Researcher: The binder covers a largely helical surface, with both hydrophobic and charged side chains, on a Leptospira VapC family toxin from a type II toxin-antitoxin system.

The target sequence is: MNYLIDTHCILWCISDPEKLSKNVLKIIENSSNRIIVSSISLWEIALKIRLKKLEISGFKEENIPELLTKMNIEIMDFSGDEAILFSKFELLDHKDPFDLFLIYLSIKRNYTLISRDSVISKMKLKGFKTIW

The starting minibinder, 93 residues long, is: SSIVEKIKRLIASLKNDPENEIDLSLLRLFLKLAYQGGTRNFRQVIETIKRLAERNGNEELKEEAEHEKSFSKEEIEEIMKAIRESQKRLAAQ

Modeller: Nothing here is measured; the structures and outcomes alike are computed predictions. Each candidate is built on and compared with the template, meaning the best design so far.

Researcher: Take I22L+F30Y, in the binder's second helix. Ile22 rests on target Asn63 and Leu67, while Phe30 grazes target Lys70. How does this candidate compare with the start?

Modeller: It is predicted to bind more weakly, so the start remains the template. The complex cannot be placed reliably, leaving no contacts to explain the loss or separate the changes.

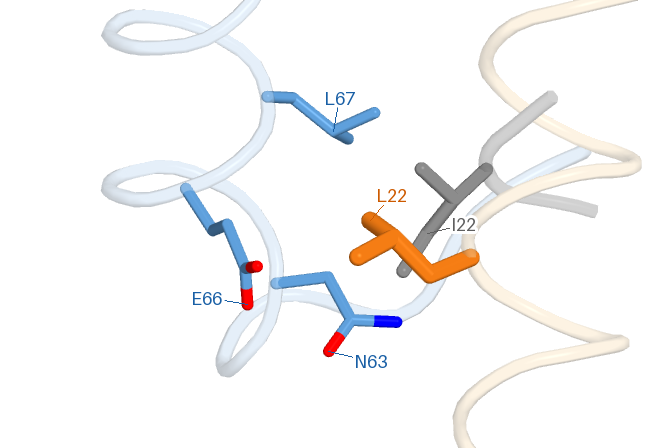
I22L is shown near target Asn63, Glu66 and Leu67, with the old side chain gray, the new one orange and target residues blue. These views use one predicted model apiece and draw its polar contacts as dashes; the text follows the consensus of the predictions, so the two can differ.

Researcher: Binder Leu29 lies against target Met71. Is it fair to say L29F outperforms the template?

Modeller: Yes, predicted binding is far better, and L29F is carried forward. Phe29 keeps that contact and also reaches target Cys13. The larger ring probably fills the hydrophobic space between these sulfur-containing side chains more completely.

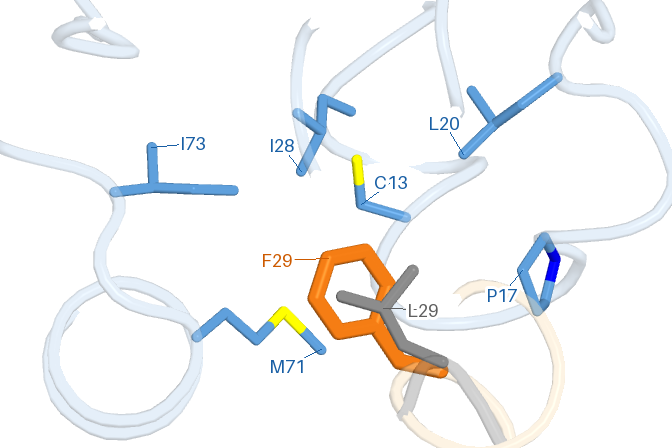
L29F is shown among target Cys13, Pro17, Ile28 and Met71.

Researcher: Binder Ser25 only brushes target Ile14, Gly58, Leu67 and Met71. Does S25M make the binder stickier?

Modeller: No, it is modelled as about equally sticky, and the template stays. Met25 settles against target Gly58, Phe59 and Leu67, but binder Ile22 loses its packing, so one contact may simply replace another.

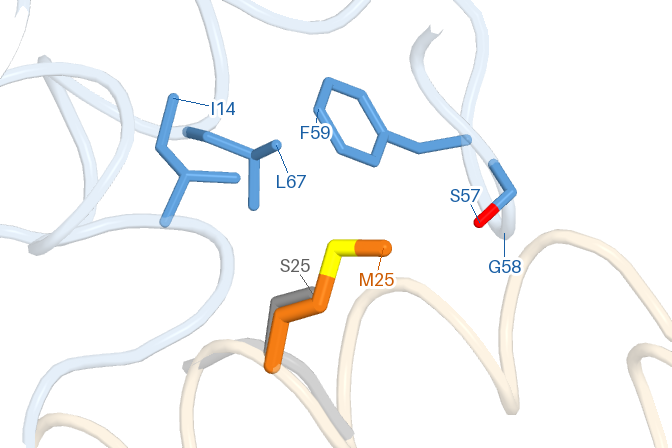
S25M is shown beside target Ile14, Gly58, Phe59 and Leu67.

Researcher: Arg84, in the binder's fifth helix, forms a salt bridge with target Glu18. Following R84N, how does binding compare?

Modeller: It is predicted to be worse, so Arg84 stays. Asn84 makes no lasting contact, and binder Met80 also leaves target Glu18. Asparagine is uncharged and probably too short to span the gap.

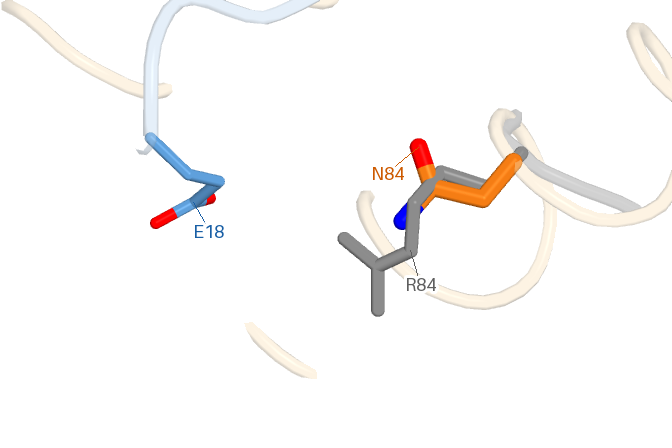
R84N is shown with target Glu18.

Researcher: Binder Gln36 touches target Leu25. Arg40, in a binder loop, hydrogen-bonds to the target's Glu29 backbone and touches its Ser31. Describe how Q36E+R40Q binds.

Modeller: More tightly than the template, by prediction, and both changes are kept. Glu36 still touches target Leu25, while Gln40 only skims Ser31, so the contacts don't explain the gain. Added negative charge might suit nearby target Lys22 and Lys26, but neither change can take the credit alone.

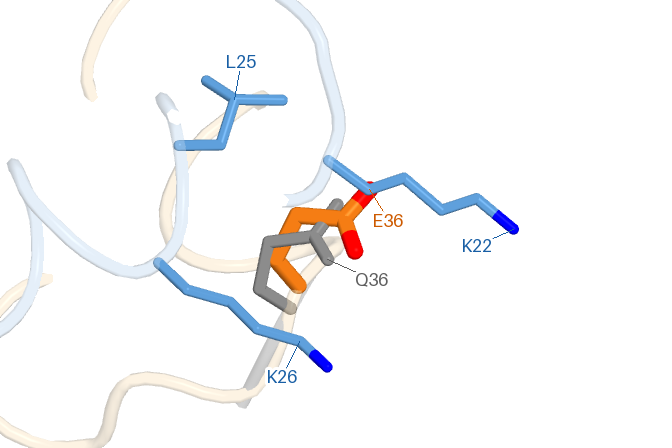
Q36E is shown near target Lys22, Leu25 and Lys26.

Researcher: Binder Ile22 sits on target Asn63 and Leu67, and binder Lys32 on target Pro17, Glu18 and Leu25. Does I22Q+K32S outperform the template?

Modeller: No, it is predicted to underperform by a wide margin and is dropped. Gln22 keeps both partners, but Ser32 retains only Pro17. Despite new contacts elsewhere, salt bridges to target Lys60 and Asp16 disappear. A polar group against target Leu67 and reduced cover over Leu25 could both contribute.

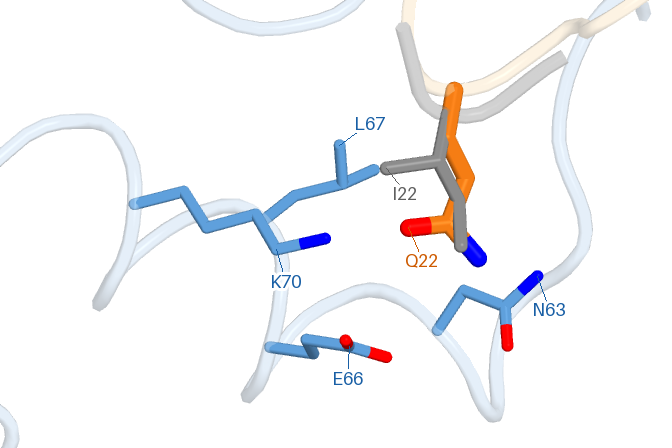
I22Q is shown with target Asn63, Glu66, Leu67 and Lys70.

Researcher: Binder Arg28 forms salt bridges with the target's Asp16 and Glu18, hydrogen-bonds to its Ser15 backbone and leans on its Pro17. Does R28Y make the binder stickier?

Modeller: No, about equally sticky in the prediction, so it is not adopted here. Tyr28 keeps only the Pro17 contact. Its ring packing, with new backbone hydrogen bonds elsewhere, may offset the lost charge pairs.

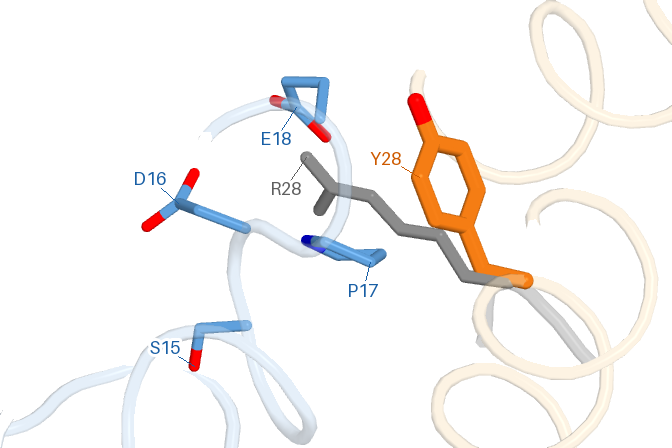
R28Y is shown against target Ser15, Asp16, Pro17 and Glu18.

Researcher: Binder Leu26 nestles against target Leu67, Lys70 and Met71, and binder Glu36 against target Leu25. After L26S+E36R, how does the candidate compare?

Modeller: Its computed binding is far worse, and the template stands. Ser26 hardly reaches target Lys70 and Met71, while Arg36 still meets Leu25. Lost hydrophobic packing is a plausible cause, as is positive charge near the target's lysines, but the two cannot be separated.

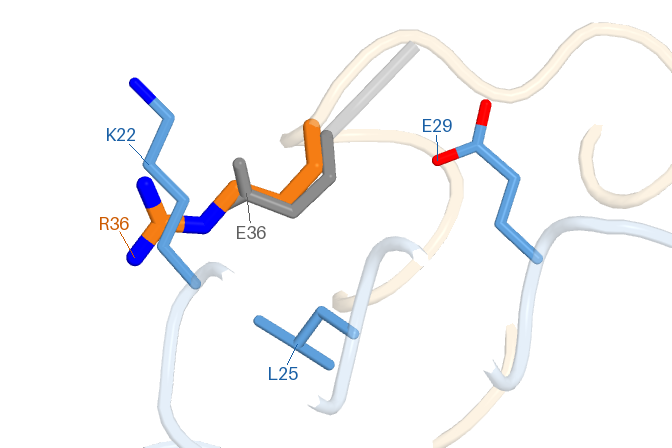
E36R is shown near target Lys22, Leu25 and Glu29.

Researcher: R28A replaces the binder arginine that engages target Ser15 through Glu18. How does it bind relative to the template?

Modeller: It is expected to bind more weakly and is set aside. Ala28 makes only glancing contact with target Pro17. Since tyrosine gives up the same salt bridges without a penalty, bulk against Pro17 seems to matter more than charge.

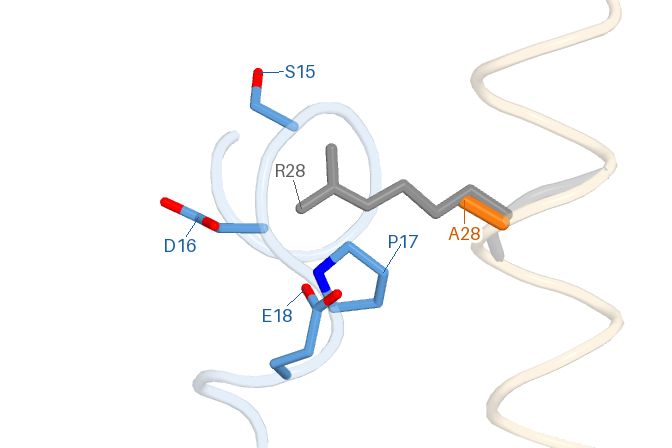
R28A is shown with target Ser15, Asp16, Pro17 and Glu18.

Researcher: Gln44, in the binder's third helix, just grazes target Asn72. Would you say Q44R outperforms the template?

Modeller: No, predicted performance is on par, so Gln44 stays. Arg44 only brushes target Met71 and Asn72, which suggests the position is too peripheral to contribute much.

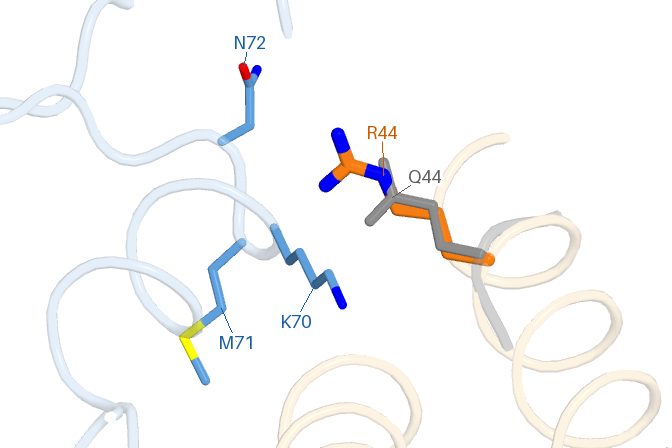
Q44R is shown beside target Lys70, Met71 and Asn72.

Researcher: Binder Lys32 lies across target Pro17, Glu18 and Leu25. Is the binder stickier with K32Q?

Modeller: No, it is predicted to be about as sticky, and Lys32 stays. Gln32 keeps all three contacts, so length may count for more than charge here. Binder Met80 and Arg84 lose their packing and salt bridge with target Glu18, at no evident cost.

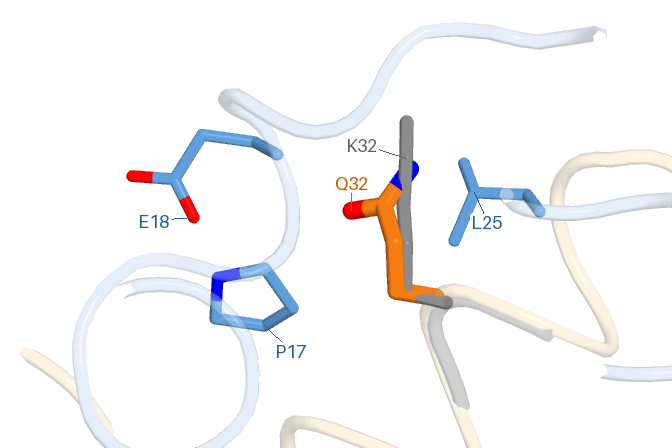
K32Q is shown over target Pro17, Glu18 and Leu25.

Researcher: Consider R84N on the present template, which carries Glu36 and Gln40 and still pairs Arg84 with target Glu18. How does binding compare?

Modeller: Again it is predicted to be worse, and the change is dropped. Asn84 finds no stable partner, and binder Met80 leaves target Glu18. Because K32Q tolerates losing the same interactions, the salt bridge alone may not explain this; arginine's reach or overall charge could matter.

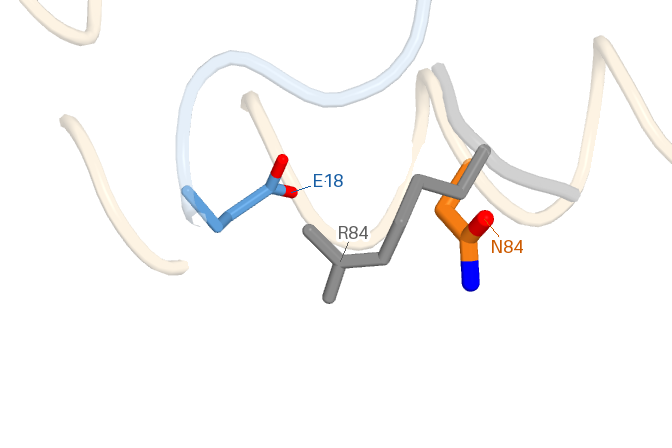
R84N is shown alongside target Glu18.

Researcher: Binder Leu26 contacts target Leu67, Lys70 and Met71, and binder Arg28 spans target Ser15 through Glu18. Describe how L26V+R28Y binds.

Modeller: It is modelled as binding more tightly and becomes the template. Val26 keeps target Lys70 and Met71, while Tyr28 lies on target Pro17 and Glu18 and hydrogen-bonds to the latter. Binder Glu19 and Asp23 gain salt bridges to target Lys70. R28Y alone is neutral, so the gain seems to need Val26, alone or with the tyrosine. Perhaps the smaller side chain lets the helix settle differently.

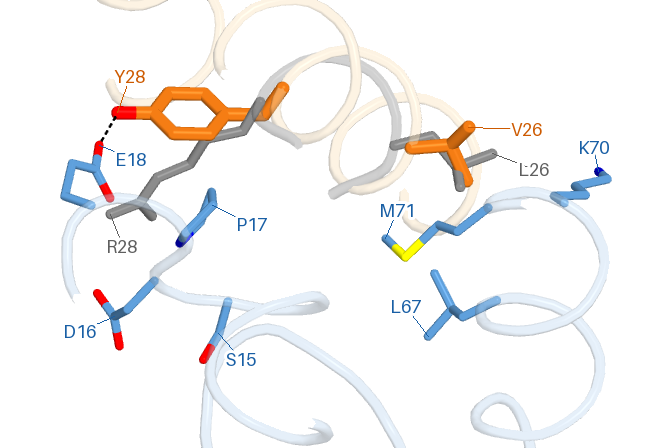
L26V and R28Y are shown with target Pro17, Glu18, Leu67, Lys70 and Met71.

Researcher: In the binder loop, Gln40 now touches target Glu29 and Asn30 and hydrogen-bonds to Glu29 and Ser31. Neighbouring Asn41 bonds to target Glu29 through both backbone and side chain. Does Q40R+N41A outperform the template?

Modeller: No, the prediction puts it on par, and neither change is kept. Both new residues retain backbone hydrogen bonds to target Glu29, and Arg40 rests on target Ser31. The loop probably holds mainly through its backbone.

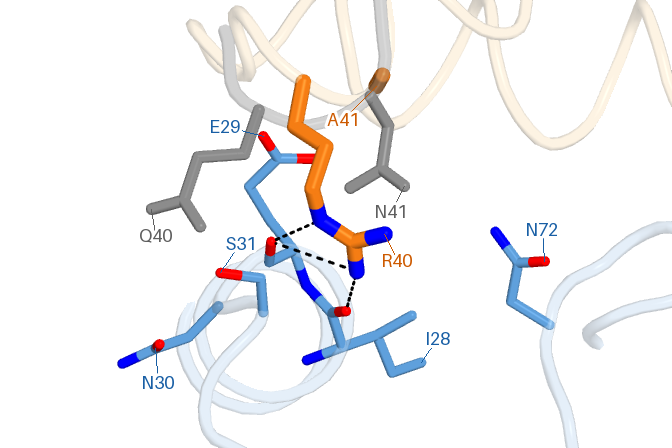
Q40R and N41A are shown near target Glu29, Asn30 and Ser31.

Researcher: Does N41S alone, replacing that binder asparagine bonded to target Glu29, make the binder stickier?

Modeller: No, its computed stickiness is about the same, so the template holds. Ser41 keeps the backbone bond and makes another hydrogen bond to target Glu29, though some packing elsewhere is lost. That again suggests a tolerant position.

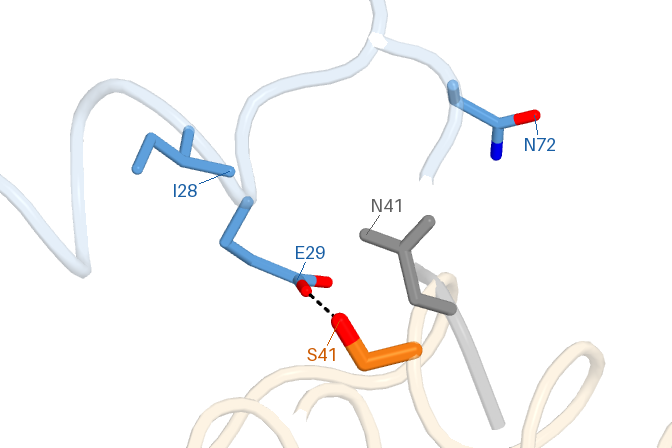
N41S is shown beside target Ile28, Glu29 and Asn72.

Researcher: Binder Phe30 now presses on target Lys70 and Met71, while binder Arg84 bonds to the target's Ser15 backbone and pairs with its Glu18. Following F30I+R84K, how does the candidate compare?

Modeller: It is predicted to bind worse and is not kept. Ile30 has no consistent contact, Lys84 keeps only the Ser15 bond, and binder Asn41 loses its bonds to target Glu29. Both replacements have less reach, and either could be responsible.

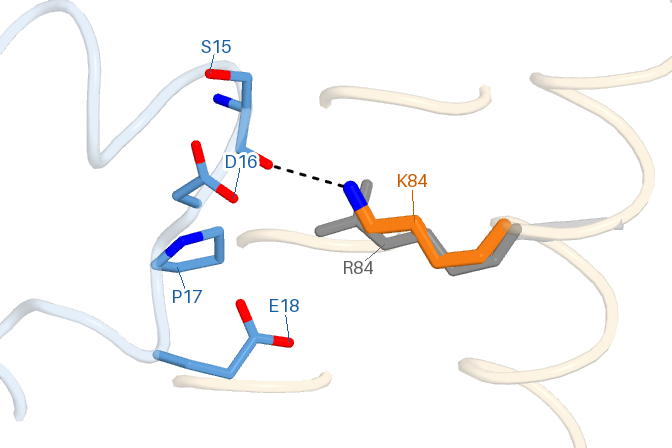
R84K is shown with target Ser15, Asp16, Pro17 and Glu18.

Researcher: Binder Tyr28 covers target Pro17 and hydrogen-bonds to Glu18, and binder Arg84 holds target Ser15 and Glu18. How does Y28F+R84Q bind compared with the template?

Modeller: More weakly, according to the prediction, so the template is unchanged. Phe28 keeps the packing but lacks the hydroxyl that bonds to target Glu18. Gln84 hydrogen-bonds to that glutamate but loses the salt bridge and the Ser15 bond. Poorer polar pairing from either change may account for it.

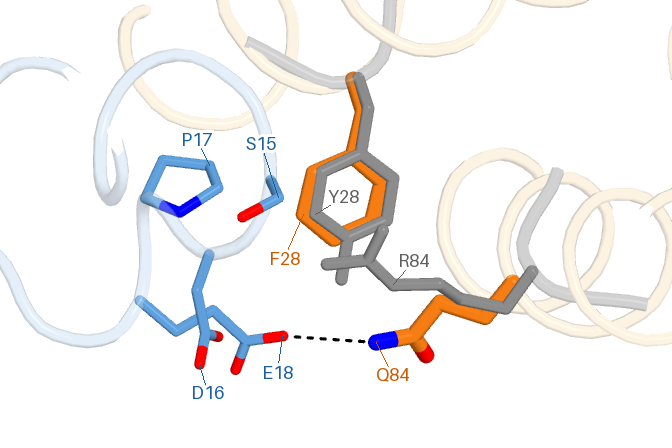
Y28F and R84Q are shown around target Ser15, Asp16, Pro17 and Glu18.

Researcher: Which candidate ranks best overall?

Modeller: The one carrying L26V+R28Y+L29F+Q36E+R40Q. It is predicted to bind far better than the start, with a confidently modelled interface.

Its sequence is: SSIVEKIKRLIASLKNDPENEIDLSVLYFFLKLAYEGGTQNFRQVIETIKRLAERNGNEELKEEAEHEKSFSKEEIEEIMKAIRESQKRLAAQ

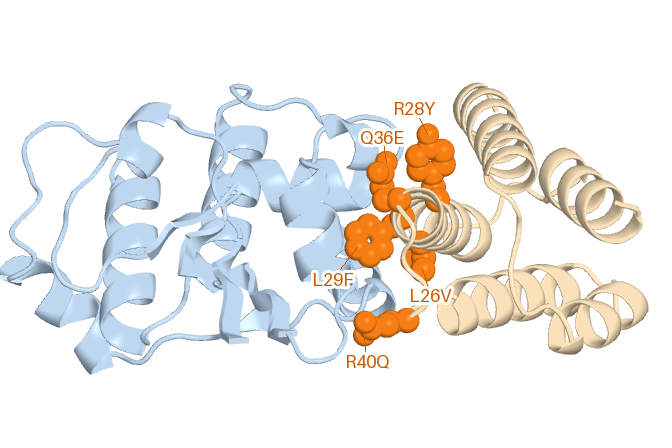
The final complex is shown with the target pale blue, the binder pale orange and side chains that differ from the start as orange spheres.

Researcher: What does this target want from a binder?

Modeller: The predictions favor a hydrophobic face on the binder's second helix. The clearest preference is for aromatic Phe29, against target Cys13, Ile28 and Met71. Binder Ile22, Val26, Phe30 and Leu33 extend that face, though the first three vary only alongside other changes and Leu33 is untested.

Around it, they favor a bulky residue at binder position 28 over target Pro17, a long side chain at 32, and arginine at 84 facing target Ser15 and Glu18. Binder Glu19 and Asp23 complement target Lys70, and binder Glu36 and Gln40 are favored as a pair. The binder loop holds target Glu29 largely by its backbone, and binder positions 41 and 44 accept the substitutions tried.

They disfavor shrinking binder position 28 to alanine or 84 to asparagine. The largest predicted losses come from paired changes that put a polar residue at binder position 22 or 26, so those are best kept hydrophobic.